# A nanobody against the ribosome-associated translation inhibitor RaiA

The nanobody covered a surface made mostly of beta strands on RaiA from the Patescibacteria group, where exposed aromatic rings lay beside charged side chains. Every structure and binding outcome described here was computed rather than measured.

Target sequence: MHVDIKTKGIELTEAIRSAVEQRLAKLESELERFGTAVSLEAVVGKTTEHHNKGPFFRAELRVGLPGKFVYAEAEDEDLYVAIREAKDRARRQILDYKSKFDDQTRVTNNQSSLELLHDQETHSEEF

Starting nanobody: DVQLVESGGGLVQAGGSLRLSCAASGFTFSDTNMYWGRQAPGKGREWVSFISSYYGSTAYASSVKGRFTISRDNAKNTLYLQMNNLKPEDTALYYCAKQDFHGRTSSDSWGQGTQVTVSS

The two are predicted to dock like this:
Amino acid sequence: MHVDIKTKGIELTEAIRSAVEQRLAKLESELERFGTAVSLEAVVGKTTEHHNKGPFFRAELRVGLPGKFVYAEAEDEDLYVAIREAKDRARRQILDYKSKFDDQTRVTNNQSSLELLHDQETHSEEF
Amino acid sequence: DVQLVESGGGLVQAGGSLRLSCAASGFTFSDTNMYWGRQAPGKGREWVSFISSYYGSTAYASSVKGRFTISRDNAKNTLYLQMNNLKPEDTALYYCAKQDFHGRTSSDSWGQGTQVTVSS
């Protein structure tokens, strides 16, 4: 796995690197089917938005796929919860991409599957 | 209401450069993640470049990495895309978009787009 890990406002310790890699291992495995052009980057760090409430942590994930970019983020008082939440949000978008990828190999149907799976038919009015 | 107005497109020779701008209003620009996307004739929309609000961090599609640079000016509520070494395959309608807080692309707002045409 080639997870590019960056930090903001914290040091990239072995503990943080291991925790990121461990939580992203399943996602990396799921991404292997999309070929060698796949990229996975993580940025983890502190947020300063709520100075009076003490530090919160933030995790950002960036997944480059053939024809698709997935970005997800989460904040939490526990860094490892933030990482897990960002991973889960990224994975949801990747499942949507995977569904469209599979449809192209069987059926020519280009739907945004997560929005459709989330009952988006009741929500699909445009601005 | 959210408005996103792209400009700076045009006809350019291969190897040339263009700078796209996106004027934003109707939301707090400095708190919002922003992208550029494009749609080539007869193809679906694809992402091009992304910039986060919080860390200001950027990402690029592999096809444009090293040639395109996204930036933002929060004081002017403006998003930019510097496009260098343009190729005929970069020909598309380019649009800017703001990310919805829920992270769903169907909830994102898009501008009308600005046409970029790269001749060989």
């Amino acid at each position: 796995m080639h997870v590019d890990i960056k930090t903001k406002g914290i040091e990239l310790t072995e503990a943080i690197r291991s925790a990121v890699e461990q939580r992203l291992a399943k996602l990396e495995s799921e991404l292997e089917r999309f070929g060698t052009a796949v990229s996975l980057e993580a940025v983890v760090g502190k947020t300063t938005e709520h100075h009076n409430k003490g530090p919160f942590f933030r995790a950002e994930l960036r997944v480059g796929l053939p024809g698709k970019f997935v970005y997800a983020e989460a904040e939490d008082e526990d860094l490892y919860v933030a990482i897990r939440e960002a991973k889960d949000r990224a994975r949801r978008q990747i499942l949507d991409y995977k569904s469209k990828f599979d449809d192209q190999t069987r059926v020519t149907n280009n739907q945004s599957s997560l929005e459709l799976l989330h009952d988006q038919e009741t929500h699909s009015e445009e601005f | 209401d959210v408005q996103l107005v792209e400009s700076g497109g045009g006809l350019v020779q291969a190897g040339g450069s263009l700078r796209l701008s996106c004027a934003a209003s109707g939301f707090t620009f400095s708190d919002t993640n922003m992208y550029w996307g494009r749609q080539a004739p007869g193809k679906g929309r694809e992402w091009v470049s992304f910039i986060s609000s919080y860390y200001g961090s950027t990402a690029y599609a592999s096809s444009v990495k090293g040639r395109f640079t996204i930036s933002r000016d929060n004081a002017k509520n403006t998003l930019y895309l510097q496009m260098n070494n343009l190729k005929p395959e970069d020909t598309a309608l380019y649009y800017c978009a703001k990310q919805d807080f829920h992270g769903r692309t169907s909830s994102d707002s898009w501008g009308q787009g600005t046409q970029v045409t790269v001749s060989s």

Numbering runs sequentially along each chain, not by an antibody scheme. At the start, most contacts came from CDR2, the second of the binder's three variable loops.

Design 1. For p.Phe50Tyr + p.Thr105Tyr, predicted binding moved downward from the start. Binder Phe50 in CDR2 had rested against target Phe69 and Tyr71, while Thr105 in CDR3 only grazed target Lys68. The variant could not be placed reliably, so a poor fit of the added hydroxyl among those rings remained a guess.

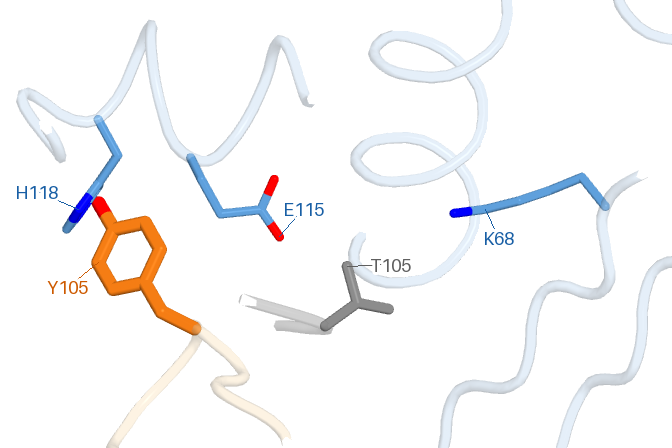
Binder p.Thr105Tyr overlaid on the earlier pose near target Lys68, Glu115 and His118, with the old side chain gray, the new one orange and target residues blue. These views use one predicted model apiece and draw its polar contacts as dashes; only those that persist from model to model count as bonds in the text.

Design 2. The pair p.Thr58Val + p.Ser107Gly was predicted to underperform the running best, still the start. Binder Thr58 in CDR2 had brushed target Arg62, and Ser107 in CDR3 had no stable contact. No dependable pose emerged, and these sparse contacts did not explain the loss.

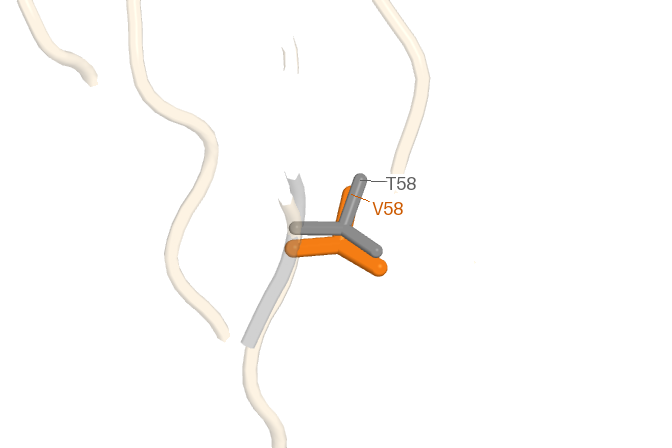
Binder p.Thr58Val, with no target residue close enough to draw.

Design 3. Introduced into the running best, p.Thr32Ser + p.Tyr55Trp produced a predicted gain in binding and was carried forward. In CDR2, Trp55 gave up the tyrosine's hydrogen bond to the target Lys46 backbone. In a shifted pose, it kept target Lys8, Val43, Arg58 and Glu60 and also reached Val44 and Gly45. The larger ring plausibly covered the strand better, although binder position 32 in CDR1, without steady contact before or after, could have contributed indirectly.

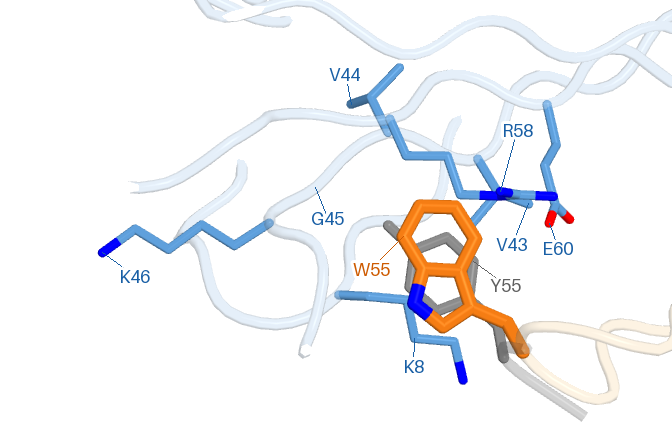
Binder p.Tyr55Trp among target Lys8, Val43, Val44, Gly45, Arg58 and Glu60.

Design 4. With p.Tyr54Gln + p.Ala59Val, both in CDR2, computed affinity worsened. Binder Tyr54 had lain against target Thr47 and Arg58 and hydrogen-bonded to Thr48; glutamine kept only Arg58. Binder Val59 retained target Phe69 but lost Arg62. The pose moved, and new hydrogen bonds from CDR3 to target Tyr71 and Gln93 apparently did not compensate.

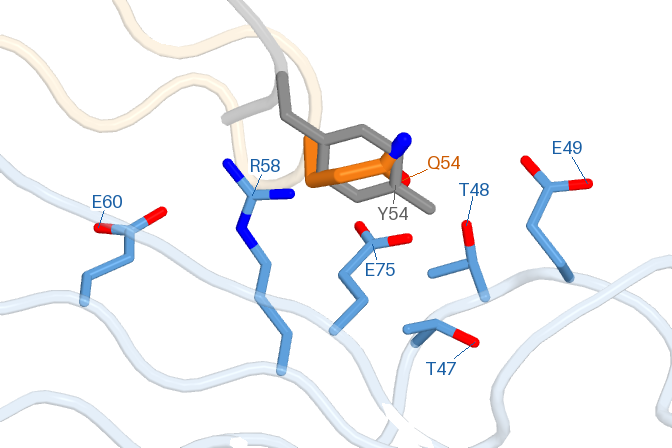
Binder p.Tyr54Gln beside target Thr47, Thr48 and Arg58.

Design 5. In this binder, p.Ser52Asp + p.Trp55Asp sharply reduced predicted binding. Binder Ser52 in CDR2 had hydrogen-bonded to target Glu60 and touched Tyr71, and binder Trp55 had also contacted Glu60. No trustworthy pose was found, but two carboxylates near a glutamate would probably be repelled, and aspartate offers little of tryptophan's packing surface.

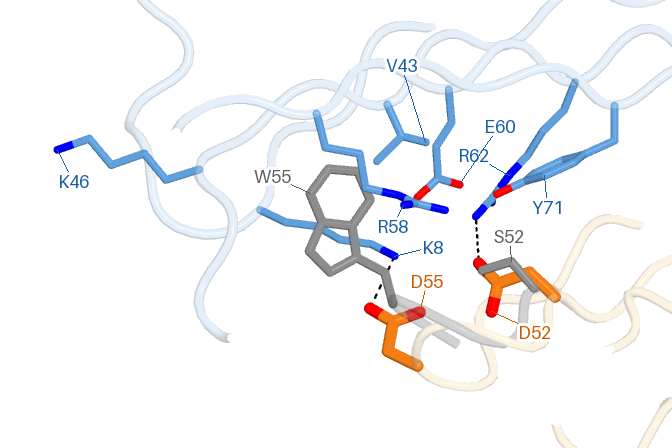
Binder p.Ser52Asp + p.Trp55Asp near target Val43, Glu60 and Tyr71.

Design 6. For p.Phe50Ile + p.Tyr54Asn, modelled binding went steeply downward. The mutations removed two binder rings, one against target Phe69 and Tyr71, the other against Thr47 and Arg58. Lost packing was a likely cause, though the variant's placement was uncertain.

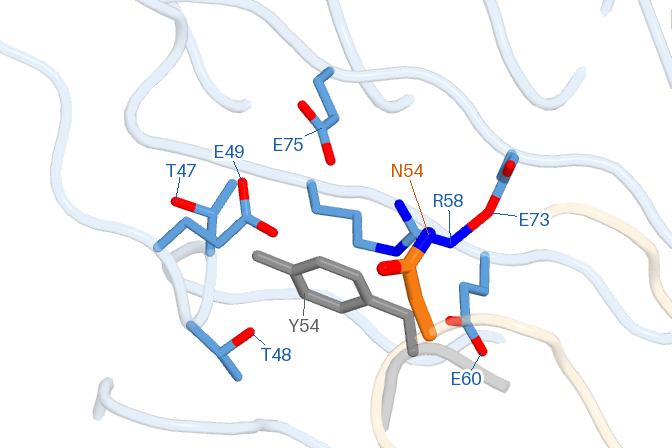
Binder p.Tyr54Asn beside target Thr47, Thr48 and Arg58.

Design 7. The pair p.Tyr54Phe + p.Asp108Glu outperformed the running best in prediction and was carried forward. Binder Phe54 stayed against target Thr47 and Arg58 while giving up the hydrogen bonds to Thr48. In CDR3, where Asp108 had made no lasting contact, the longer Glu108 formed a salt bridge with target Lys68. Either mutation could have supplied the gain.

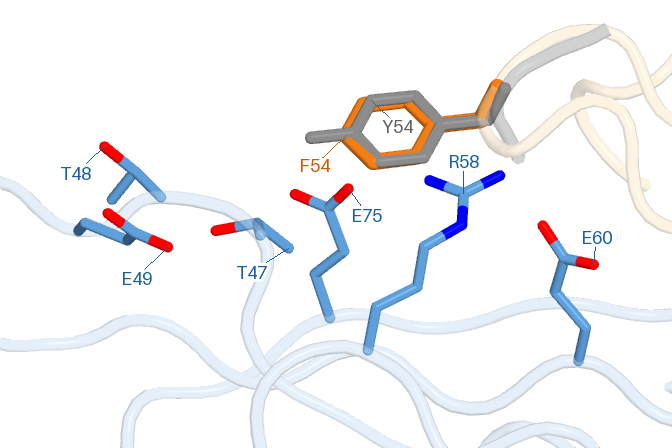
Binder p.Tyr54Phe beside target Thr47, Thr48 and Arg58.

Design 8. Introduced into the running best, p.Phe50Ile + p.Trp55Gln produced a large predicted loss. Binder Phe50 had met target Phe69 and Tyr71, and binder Trp55 had covered target Val43 through Gly45. Smaller, nonaromatic replacements probably could not cover these surfaces, although no reliable pose showed their contacts.

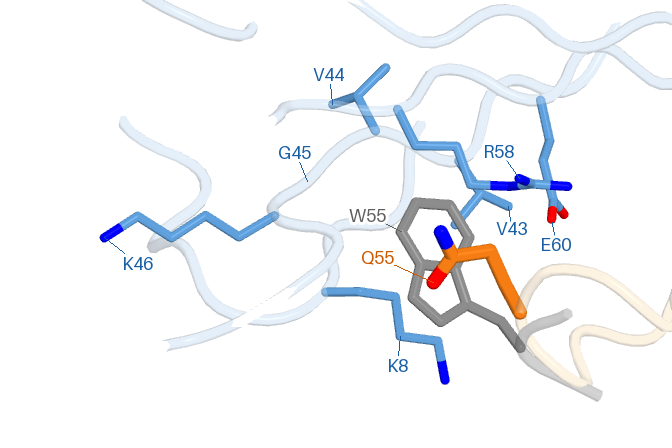
Binder p.Trp55Gln overlaid on the earlier pose near target Val43, Val44 and Gly45.

Design 9. With p.Asp31Asn + p.Trp55Tyr, expected affinity worsened. Binder position 31 in CDR1 had no steady contact in either form. Binder Tyr55 hydrogen-bonded to the backbone of target Gly45 and Lys46 but lost Val44, while binder Phe101 gained target Tyr71. Together with design 3, this suggested that ring area at position 55 mattered more than hydrogen bonds.

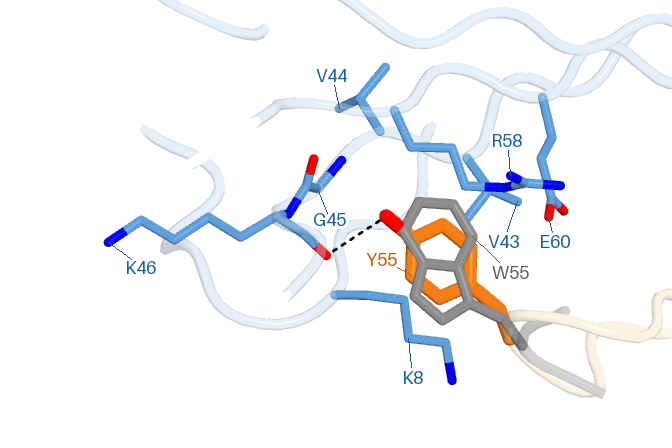
Binder p.Trp55Tyr beside target Val44, Gly45 and Lys46.

Design 10. In this binder, p.Phe54Tyr + p.Phe101Ile left predicted binding about the same and was not kept. Binder Tyr54 regained its hydrogen bonds to target Thr48, while position 101 in CDR3 traded target Glu73 for Tyr71. The hydroxyl seemed to add little, unless the two mutations offset each other.

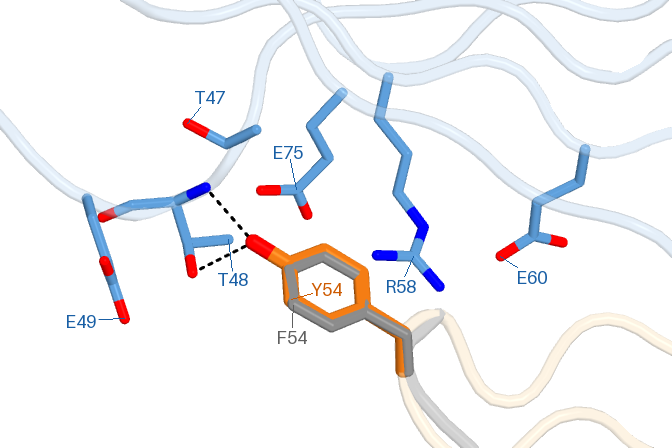
Binder p.Phe54Tyr beside target Thr47, Thr48 and Arg58.

Design 11. For p.Ser57Ala + p.Gln99Met, computed binding moved upward, and both were carried forward. In CDR2, Ser57 had hydrogen-bonded to target Glu60 and Arg62; Ala57 held Arg62 through its own backbone. In CDR3, Gln99 had skimmed target Phe69, Tyr71 and Gln93, whereas Met99 settled against Phe69, a plausible partner for a flexible nonpolar chain. Elsewhere, binder Ala59 gained contact with target Arg62, the binder His102 backbone bonded to target Gln93, and binder Ser52 left target Tyr71. Neither mutation could be credited alone.

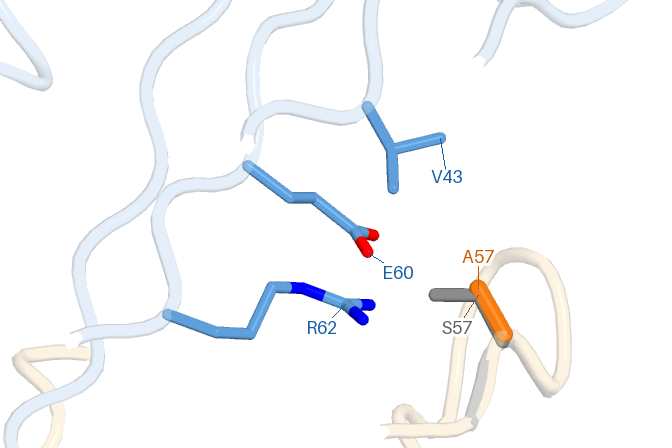
Binder p.Ser57Ala near target Val43, Glu60 and Arg62.

Design 12. The pair p.Asn33Tyr + p.Phe54Gln was predicted to fall far short of the running best. In CDR1, Tyr33 kept the asparagine's contact with target Tyr71 and added hydrogen bonds to Arg58 and Glu73, but binder Gln54 lost target Thr47. As the pose shifted, binder Ser52 let go of target Glu60, and binder Ala57 and Ala59 of target Arg62. The new bonds apparently could not offset a displaced CDR2.

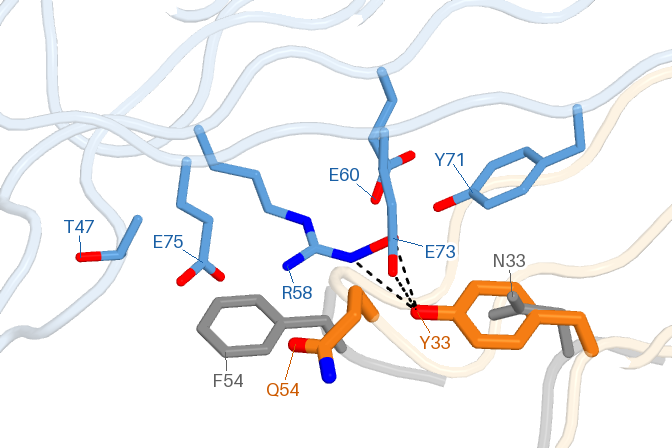
Binder p.Asn33Tyr + p.Phe54Gln near target Thr47, Arg58, Tyr71 and Glu73.

Design 13. Introduced into the running best, p.Phe50Trp + p.Ser52Phe produced a loss in modelled binding. Binder Trp50 kept target Phe69 but ceded Arg62 and Tyr71 to binder Phe52, which lacked serine's hydrogen bond to target Glu60. The binder shifted, rearranging its backbone bonds to target Arg62 and bringing its Arg104 near the likewise positive target Arg92. Crowding may have forced that move.

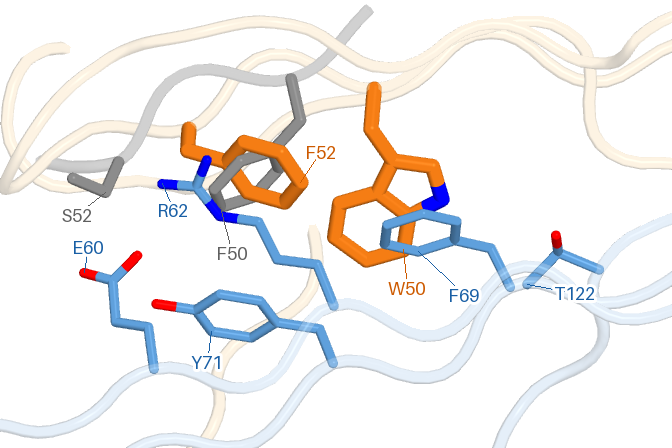
Binder p.Phe50Trp + p.Ser52Phe near target Glu60, Arg62, Phe69 and Tyr71.

Design 14. With p.Ser52Phe + p.Phe54Met, predicted affinity worsened greatly. The binder lost both the hydroxyl that had bonded to target Glu60 and the ring that had met Thr47 and Arg58. Both may have helped seat CDR2, but the new contacts could not be established.

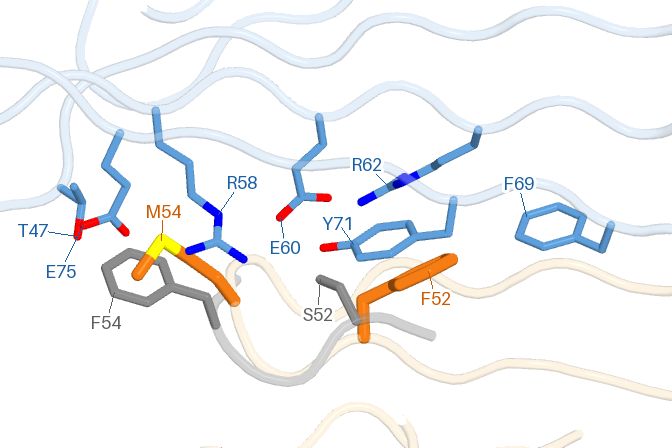
Binder p.Ser52Phe + p.Phe54Met near target Thr47, Arg58 and Glu60.

Design 15. In this binder, p.Trp55Tyr + p.His102Trp strongly reduced expected binding. Binder Trp55 had covered target Val43 through Gly45, and His102 in CDR3 had made a backbone bond to target Gln93. The drop exceeded that of design 9, hinting that bulk at position 102 added a cost, though the background differed and no credible pose emerged.

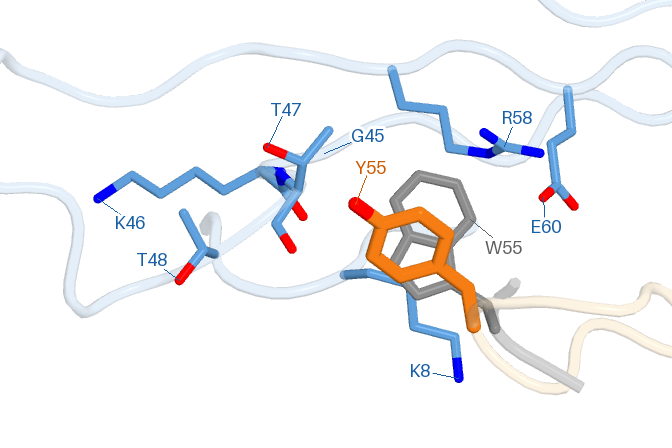
Binder p.Trp55Tyr overlaid on the earlier pose near target Lys8, Gly45 and Arg58.

The overall best was design 11, carrying p.Thr32Ser + p.Tyr54Phe + p.Tyr55Trp + p.Ser57Ala + p.Gln99Met + p.Asp108Glu. Its predicted binding was far better than the start's, and its interface was modelled with moderate confidence.

Final nanobody: DVQLVESGGGLVQAGGSLRLSCAASGFTFSDSNMYWGRQAPGKGREWVSFISSFWGATAYASSVKGRFTISRDNAKNTLYLQMNNLKPEDTALYYCAKMDFHGRTSSESWGQGTQVTVSS

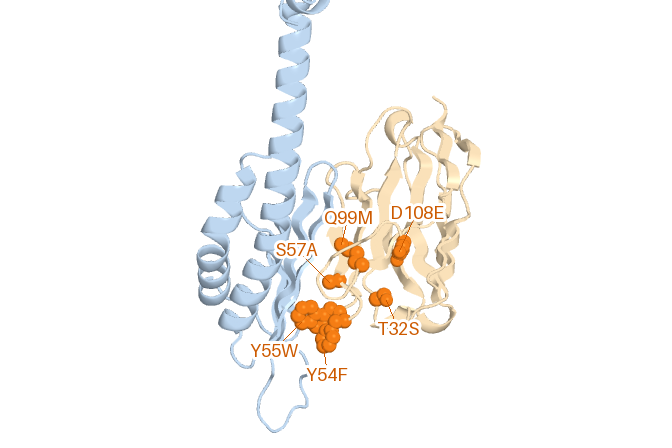
The whole final complex, with the target pale blue, the binder pale orange and side chains that differ from the start as orange spheres.

Because mutations came in pairs, what this target wants had to be inferred. The predictions favored an aromatic CDR2: tryptophan at 55 over target Val43 through Gly45, phenylalanine or tyrosine at 54 against target Thr47 and Arg58, and phenylalanine at 50 against target Phe69 and Tyr71. They also favored a small hydrogen-bonding serine at 52 facing target Glu60, with binder residues 57 to 59 close to target Arg62.

Binder Tyr35, Trp47 and Met99 completed the packing around target Phe69. Binder Glu108 was less certain, since its salt bridge was not among the final contacts. The predictions disfavored designs that removed the rings at 50, 54 or 55, enlarged Phe50, or put charge or bulk at 52, and extra hydrogen bonds did not appear to make up for lost CDR2 packing.